Target, L-2,4-diaminobutyric acid acetyltransferase from Methanobacteriales (possibly one domain of it): MGPENDENQPVKIRTPQIKDGNQIYHLVKKSKPLDINSLYSYLLICTHFDETSAVAEWNNKIIGFISAYINPHQENNLFIWQVAVLPTMRGQGLATQMIEHILHRKETQSIEFIETTVTPTNDASMALFKNIAANLDTNLEKTSFFTRELFGNPHHEEELLLQIGPLNNK

Starting minibinder: SKRERFEEVLRELEEEHPELAELAKEAYKKMPNPSFQEAFLEEFFEAYAEFENDPNPETYSTLSSFLNFFIN

Modelled complex:
């Protein structure tokens, strides 16, 4: 008997669940140069910000993660905090697919802008968000945001704010 | 082609390390599409080359752990 259930396993993009927290934590650990946060923080994200966050699941593994939330001081702005994709699985558009999944949800339909921060040397993140702006046929603006002095370490890079919008497809 | 090289490596692995050959075949088949398969093979060939060049418990463990991640 040959169980030729041998076929490819699809990637599923979905909202995170509390049970994903441990795998998300370990994915971020593999995703330099991201700052790793406590496992507790990822459990909170999966609990409180699940509707604006995403995971990519393949073969029962979390291979991608985006944490995001609606800015409580600017309720039309979606802030994307962390984007992680398993190194082996990069270059396949998974980050883009996760962002698009978030943007198509009913919980995000009032969003006018997507915001994130990037360090000046993070070419991969810059390219991702430039591509997102192009796909949405809208602008990307880059401004100074968290200056180097705010980090208390003179070798820590500043974080630039990227703002994508206005979003036209609602 | 990368597929042809993969088949050659699988034949070599099956002689001394059939367990690794089986893991590699299973991981490859499970990849979501051919583009993911190609990316998987690039990393697989690097880990295999390290193991083939310097066979020892550490290089074996690196290759084995890489493959097992995709299966288990």
């Amino acid at each position: 008997m040959g169980p030729e259930n041998d076929e490819n396993q699809p990637v599923k993009i979905r909202t995170p669940q509390i049970k994903d927290g441990n795998q998300i934590y370990h994915l971020v650990k593999k995703s330099k140069p991201l700052d790793i946060n406590s496992l507790y923080s990822y459990l909170l994200i999966c609990t409180h910000f699940d509707e604006t966050s995403a995971v990519a699941e393949w073969n029962n593994k979390i291979i991608g993660f985006i944490s995001a939330y609606i800015n409580p001081h600017q309720e039309n702005n979606l802030f994307i905090w962390q984007v992680a994709v398993l190194p082996t699985m990069r270059g396949q558009g998974l980050a883009t697919q996760m962002i698009e999944h978030i943007l198509h949800r009913k919980e995000t339909q009032s969003i006018e802008f997507i915001e994130t921060t990037v360090t000046p040397t993070n070419d991969a993140s810059m390219a991702l968000f430039k591509n997102i702006a192009a796909n949405l046929d809208t602008n990307l603006e880059k401004t100074s945001f968290f200056t180097r002095e705010l980090f208390g370490n003179p070798h820590h890079e500043e974080e630039l704010l990227l703002q994508i919008g206005p979003l036209n497809n609602k | 082609s990368k597929r042809e090289r993969f088949e050659e490596v699988l034949r070599e692995l099956e002689e001394e390390h059939p367990e690794l050959a089986e893991l590699a075949k299973e991981a490859y088949k499970k990849m979501p599409n051919p583009s993911f398969q190609e990316a998987f093979l690039e990393e697989f060939f690097e880990a295999y080359a390290e193991f083939e060049n310097d066979p020892n418990p550490e290089t074996y463990s690196t290759l084995s752990s890489f493959l097992n991640f995709f299966i288990n």

All structures and effects on binding are computed rather than measured, and reflect how a structure prediction model judges the interface.

## Trial 1: Phe36

Mutating phenylalanine 36 to tyrosine, in binder helix 3, is predicted to be very harmful. In the starting design, which serves as the template until a variant betters it, Phe36 rests against target Met89, Gln92 and Leu94. The variant cannot be placed with confidence, perhaps because this largely nonpolar patch accommodates an added hydroxyl poorly.

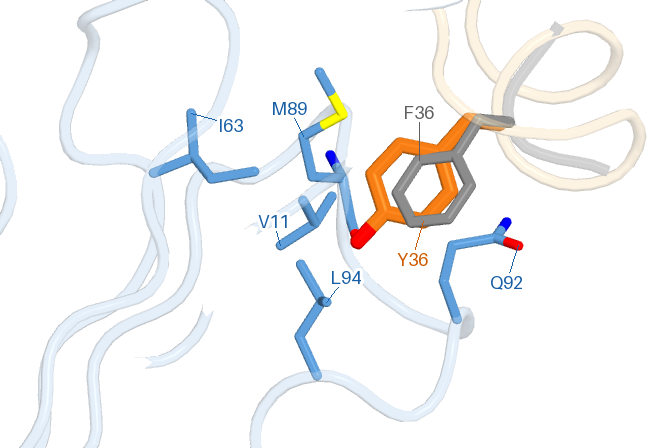
Phenylalanine 36 (gray) to tyrosine (orange), overlaid on the template pose, with target Met89, Gln92 and Leu94 (blue). Only one of the repeated predictions is pictured each time, with dashes for its possible hydrogen bonds; the description keeps to bonds found in a majority of the models.

## Trial 2: Phe36

With phenylalanine 36 to serine, predicted affinity falls. Ser36 hydrogen bonds to target Gln92 but gives up the ring's packing. Despite new contacts elsewhere, binder Lys29 and Lys30 lose their backbone pairing with target Asn8 and Gln9. A polar contact seems a poor substitute for the nonpolar ring.

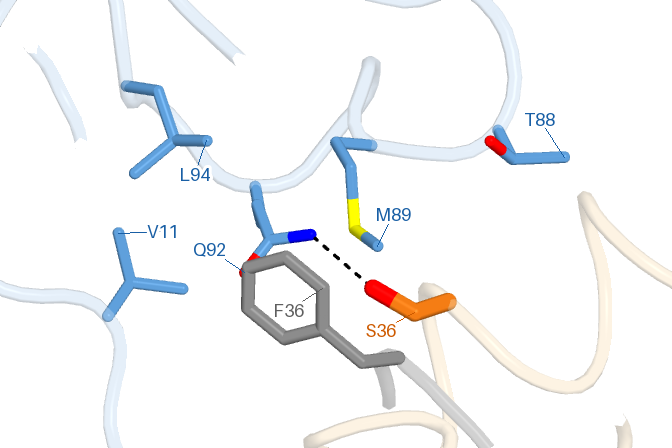
Phenylalanine 36 to serine, with target Met89, Gln92 and Leu94.

## Trial 3: Phe69 and Phe70

Changing phenylalanine 69 to glycine and phenylalanine 70 to glutamine, in helix 4, makes the design much less likely to bind, by the model. In the template, Phe69 lies against target Lys61 and Leu86, and Phe70 against Trp58, Thr88 and Met89. No reliable pose emerges without these rings, plausibly because so much hydrophobic surface is removed.

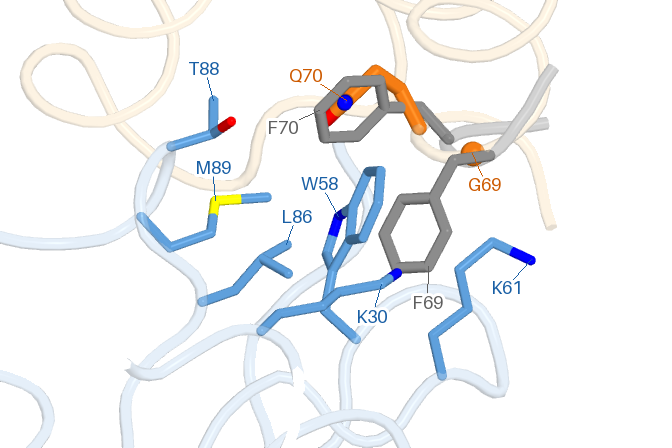
Phenylalanine 69 to glycine and phenylalanine 70 to glutamine, overlaid on the template pose, with target Trp58, Lys61, Leu86 and Met89.

## Trial 4: Lys29 and Phe70

Lysine 29 to arginine in helix 2, with phenylalanine 70 to isoleucine, has a strongly negative predicted effect. The template's Lys29 pairs with target Asn8 through the backbone, while Phe70 packs through its side chain. The variant's placement is uncertain, and this trial cannot apportion the loss.

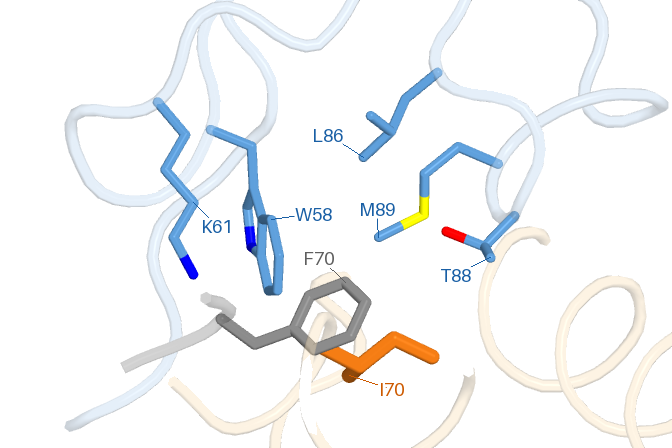
Phenylalanine 70 to isoleucine, with target Trp58, Thr88 and Met89.

## Trial 5: Phe69

Mutating phenylalanine 69 to glutamine is predicted to be helpful. The ring's packing and the backbone hydrogen bond to target Lys61 give way to light contact with target Lys30, Lys61 and Leu86. Binder Ile71 takes over from Asn72 in making a backbone hydrogen bond to Lys61. A polar amide may suit this lysine-flanked site better than a ring. The variant becomes the template.

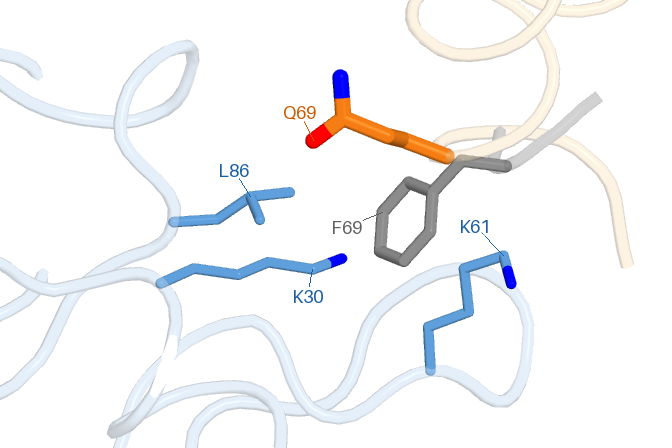
Phenylalanine 69 to glutamine, with target Lys30, Lys61 and Leu86.

## Trial 6: Ala39 and Thr62

Alanine 39 to serine in helix 3, with threonine 62 to aspartate in helix 4, scores above the template. Ala39 only grazes target Thr88 and Gln92, whereas Ser39 hydrogen bonds to Gln92, and binder Glu43 gains packing against Thr88. Position 62 makes no consistent target contact before or after. The hydroxyl is a plausible contributor, but neither mutation is tested alone, and both are carried forward.

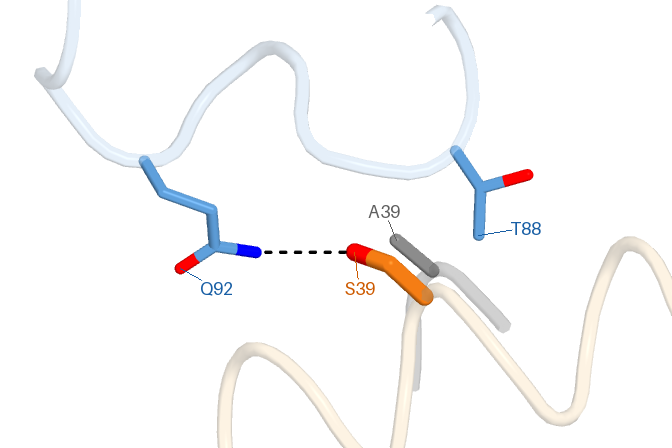
Alanine 39 to serine, with target Thr88 and Gln92.

## Trial 7: Phe66

With phenylalanine 66 to isoleucine, in helix 4, predicted affinity falls sharply. Phe66 only brushes target Thr88, yet the variant has no dependable pose. So slight a contact does not explain the loss; the ring may support the binder's own fold.

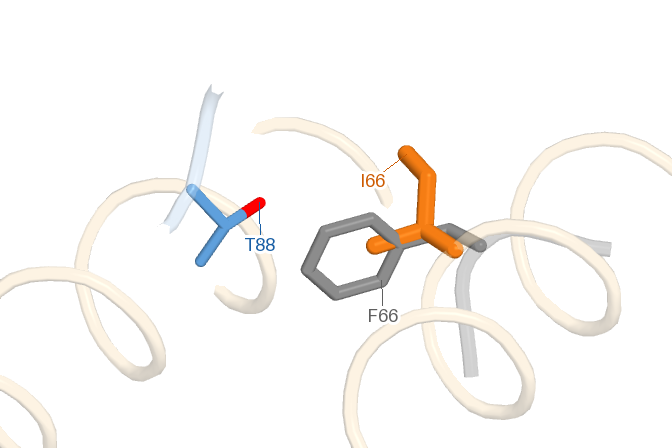
Phenylalanine 66 to isoleucine, overlaid on the template pose, with target Thr88.

## Trial 8: Pro32

Changing proline 32 to leucine, in the loop between helices 2 and 3, is predicted to be very harmful. Pro32 sits against target Val11 and Trp58, and its backbone hydrogen bonds to Asn8. The model cannot confidently dock the variant. Since leucine is also nonpolar, proline's compact shape and backbone restraint probably matter.

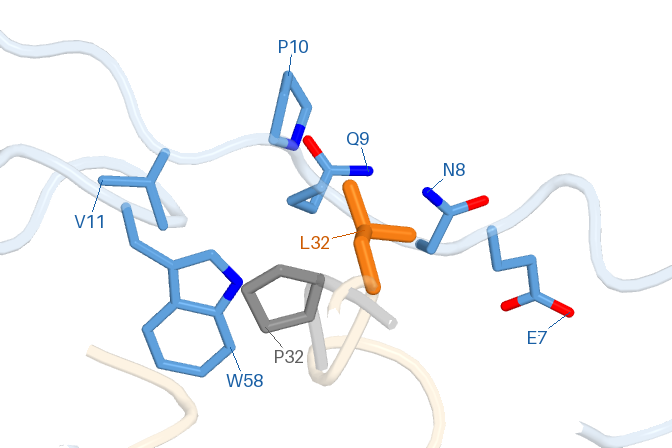
Proline 32 to leucine, overlaid on the template pose, with target Asn8, Val11 and Trp58.

## Trial 9: Met31 and Ser35

Methionine 31 to tyrosine in the same loop, with serine 35 to glutamine in helix 3, scores far below the template. Met31 normally packs against target Trp58 and Met89, and Ser35 hydrogen bonds to Gln92. No convincing complex is predicted for the variant. Either larger side chain could crowd the interface.

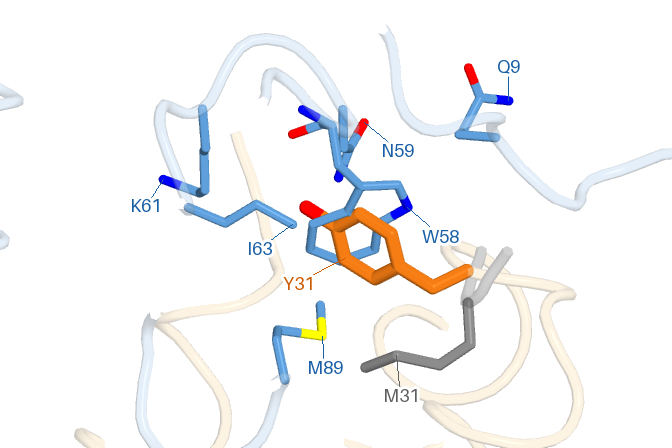
Methionine 31 to tyrosine, overlaid on the template pose, with target Trp58 and Met89.

## Trial 10: Glu43

Mutating glutamate 43 to tyrosine, in helix 3, makes the design more likely to bind, by the model. Glu43 hydrogen bonds to and packs against target Thr88. Tyr43 covers both Pro87 and Thr88 and bonds to the Pro87 backbone, suggesting that a ring with a polar tip suits this surface. Binder Ser39 switches its hydrogen bond from Gln92 to the Thr88 backbone, and binder Phe66 now packs against Thr88. Tyr43 joins the template.

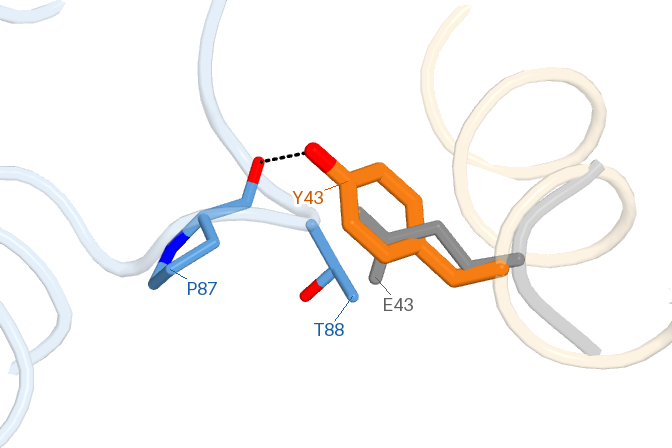
Glutamate 43 to tyrosine, with target Pro87 and Thr88.

## Trial 11: Phe70

For phenylalanine 70 to isoleucine alone, the predicted effect is strongly negative. Phe70 spans target Trp58, Thr88 and Met89 and makes a backbone hydrogen bond to Asn59, whereas the variant lacks a trustworthy pose. A shorter, branched side chain apparently cannot replace the flat ring, which could also account for trial 4.

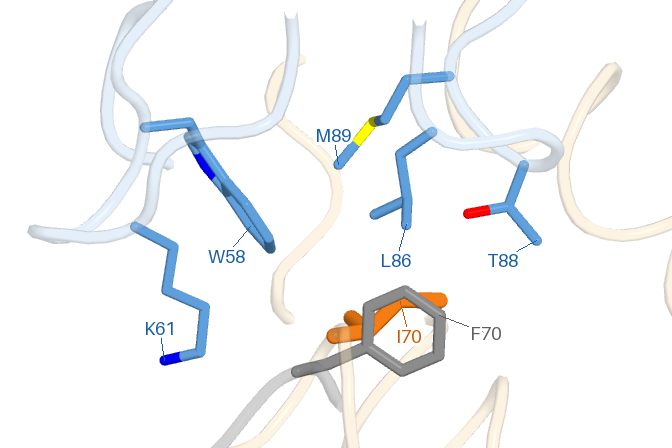
Phenylalanine 70 to isoleucine, with target Trp58, Thr88 and Met89.

## Trial 12: Phe66 and Phe70

Combining phenylalanine 66 to isoleucine with phenylalanine 70 to isoleucine makes predicted affinity fall steeply. Ile66 scarcely reaches target Thr88, and Ile70 keeps Trp58 and Thr88 but loses Met89 and Asn59. Contacts also rearrange around binder Lys29 and Lys30, which no longer pair with the backbone of target Asn8 and Gln9. The rings may help seat the whole binder.

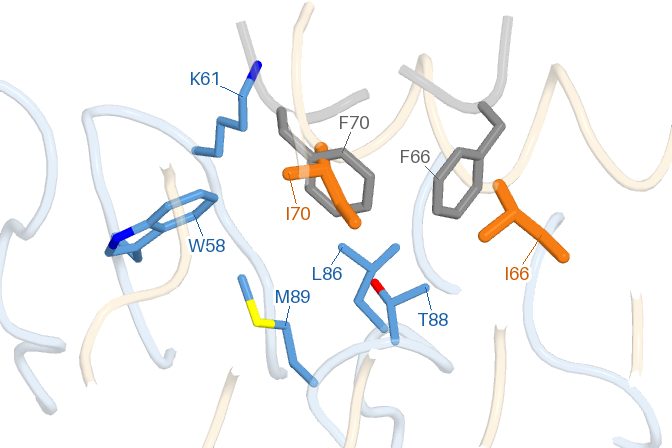
Phenylalanines 66 and 70 to isoleucine, with target Trp58, Thr88 and Met89.

## Trial 13: Ser39

Changing serine 39 to glycine is predicted to be harmful. The hydrogen bond to the backbone of target Thr88 disappears, leaving only a glancing contact. As in trial 6, the hydroxyl appears useful, although glycine may also destabilize helix 3.

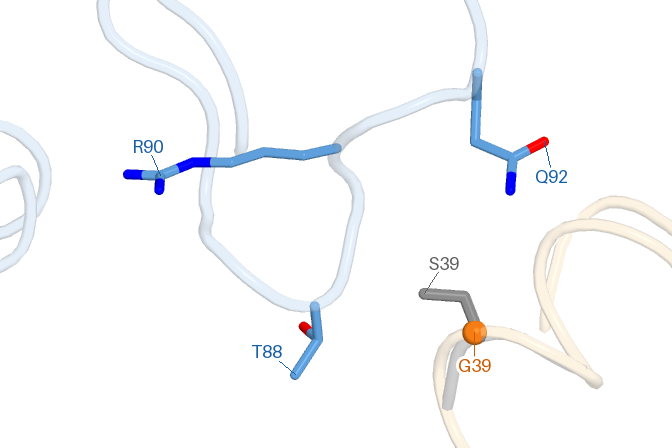
Serine 39 to glycine, with target Thr88, Arg90 and Gln92.

## Trial 14: Ser35 and Phe66

With serine 35 to glycine and phenylalanine 66 to isoleucine, the design is much less likely to bind, by the model. The template's Ser35 hydrogen bonds to target Gln92 and its Phe66 rests on Thr88; the variant cannot be reliably positioned. Because Ile66 alone is damaging in trial 7, the cost of Gly35 remains unknown.

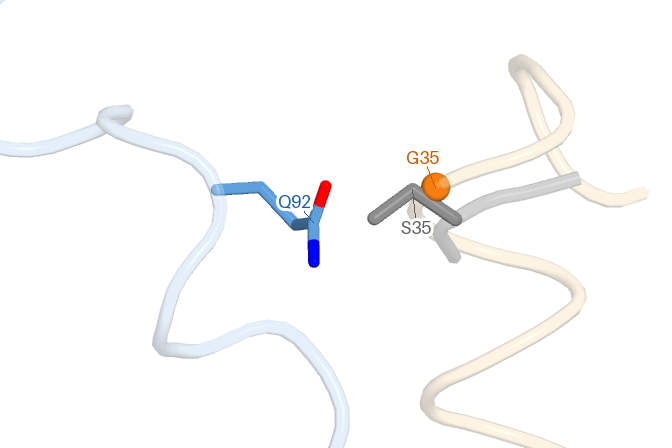
Serine 35 to glycine, with target Gln92.

## Trial 15: Tyr28

Tyrosine 28 to tryptophan, in helix 2, scores far below the template. Both residues merely skim target Asn5, but binder Phe66 loses its packing against target Thr88. The local contacts do not explain so large a drop; the bulkier ring might disturb how the binder's helices fit together.

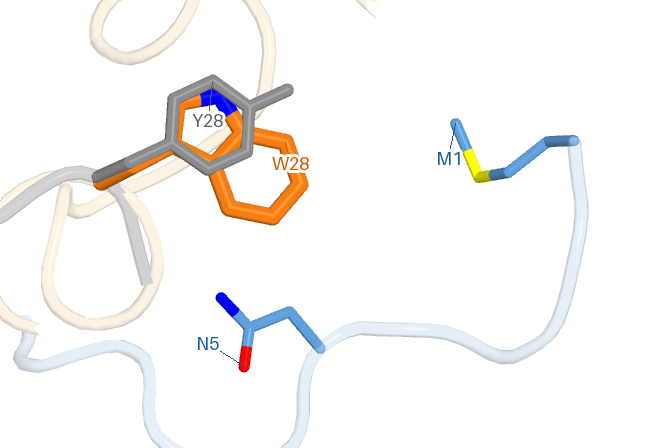
Tyrosine 28 to tryptophan, with target Met1 and Asn5.

## Trial 16: Arg3 and Met31

Arginine 3 to leucine in helix 1, with methionine 31 to leucine, has a strongly negative predicted effect. Arg3 has no lasting target contact, whereas Leu3 meets target Met1. Leu31 retains methionine's partners, target Trp58 and Met89. These contacts leave the result unexplained, and either mutation could be responsible.

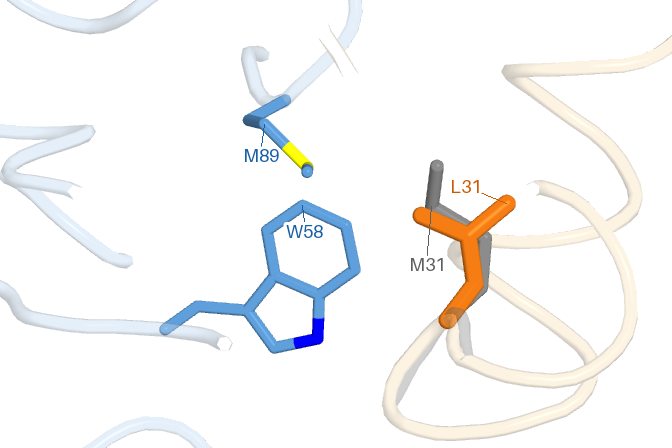
Methionine 31 to leucine, with target Trp58 and Met89.

## Trial 17: Gln69 and Phe70

Reverting glutamine 69 to phenylalanine while changing phenylalanine 70 to isoleucine is predicted to be very harmful. Position 69 trades the hydrogen bond it now makes to target Lys30 for packing against Lys30, Lys61 and Leu86. Ile70 again lacks contact with target Met89 and Asn59, and the backbone pairing with target Asn8 and Gln9 is lost, despite gains elsewhere. A ring at 69 apparently cannot replace the one at 70.

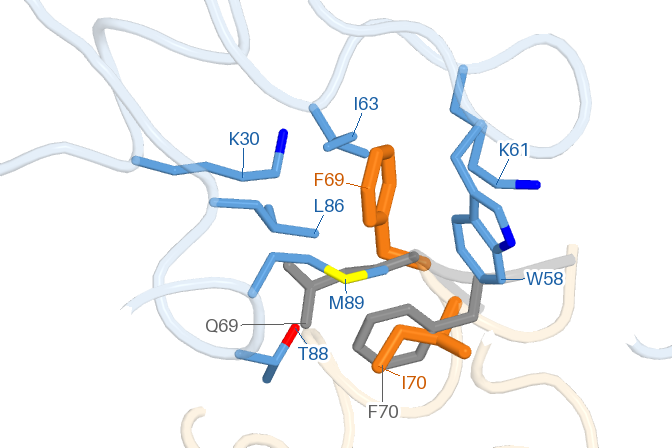
Glutamine 69 to phenylalanine and phenylalanine 70 to isoleucine, with target Lys30, Trp58, Lys61, Leu86 and Met89.

## The final design and what the target favors

The best design is the trial 10 variant, which carries Ser39, Tyr43, Asp62 and Gln69 and is far more likely to bind than the starting design, by the model.

Final sequence: SKRERFEEVLRELEEEHPELAELAKEAYKKMPNPSFQESFLEYFFEAYAEFENDPNPETYSDLSSFLNQFIN

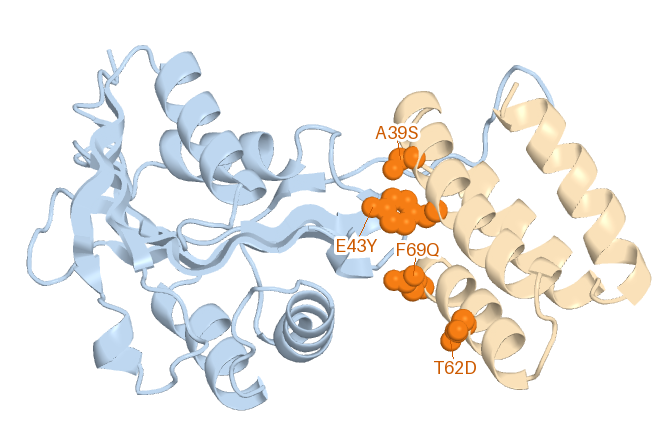
The final complex, with the target pale blue, the binder pale orange and side chains that differ from the start as orange spheres.

The predictions favor a nonpolar center in which binder Met31, Pro32, Phe36 and Phe70 cover the target surface around Trp58 and Met89. Phenylalanine is preferred over tyrosine or serine at 36 and over isoleucine at 70, and proline over leucine at 32. Alongside, binder Lys29 and Lys30 pair with the backbone of target Asn8 and Gln9, and in the final model Lys29 also forms a salt bridge with target Glu7.

Around this center, the predictions favor side chains that can hydrogen bond: serine at 39 for the backbone of target Thr88, tyrosine at 43 for target Pro87, and glutamine at 69 for target Lys30. Binder Ser35 bonds to target Gln92, although neither it nor Met31 is tested alone.

The changes to avoid, by the model, are loss of the central rings or the loop proline, glycine at 39, isoleucine at 66 and tryptophan at 28. The last two suggest that even aromatic residues with little target contact need to keep their shape.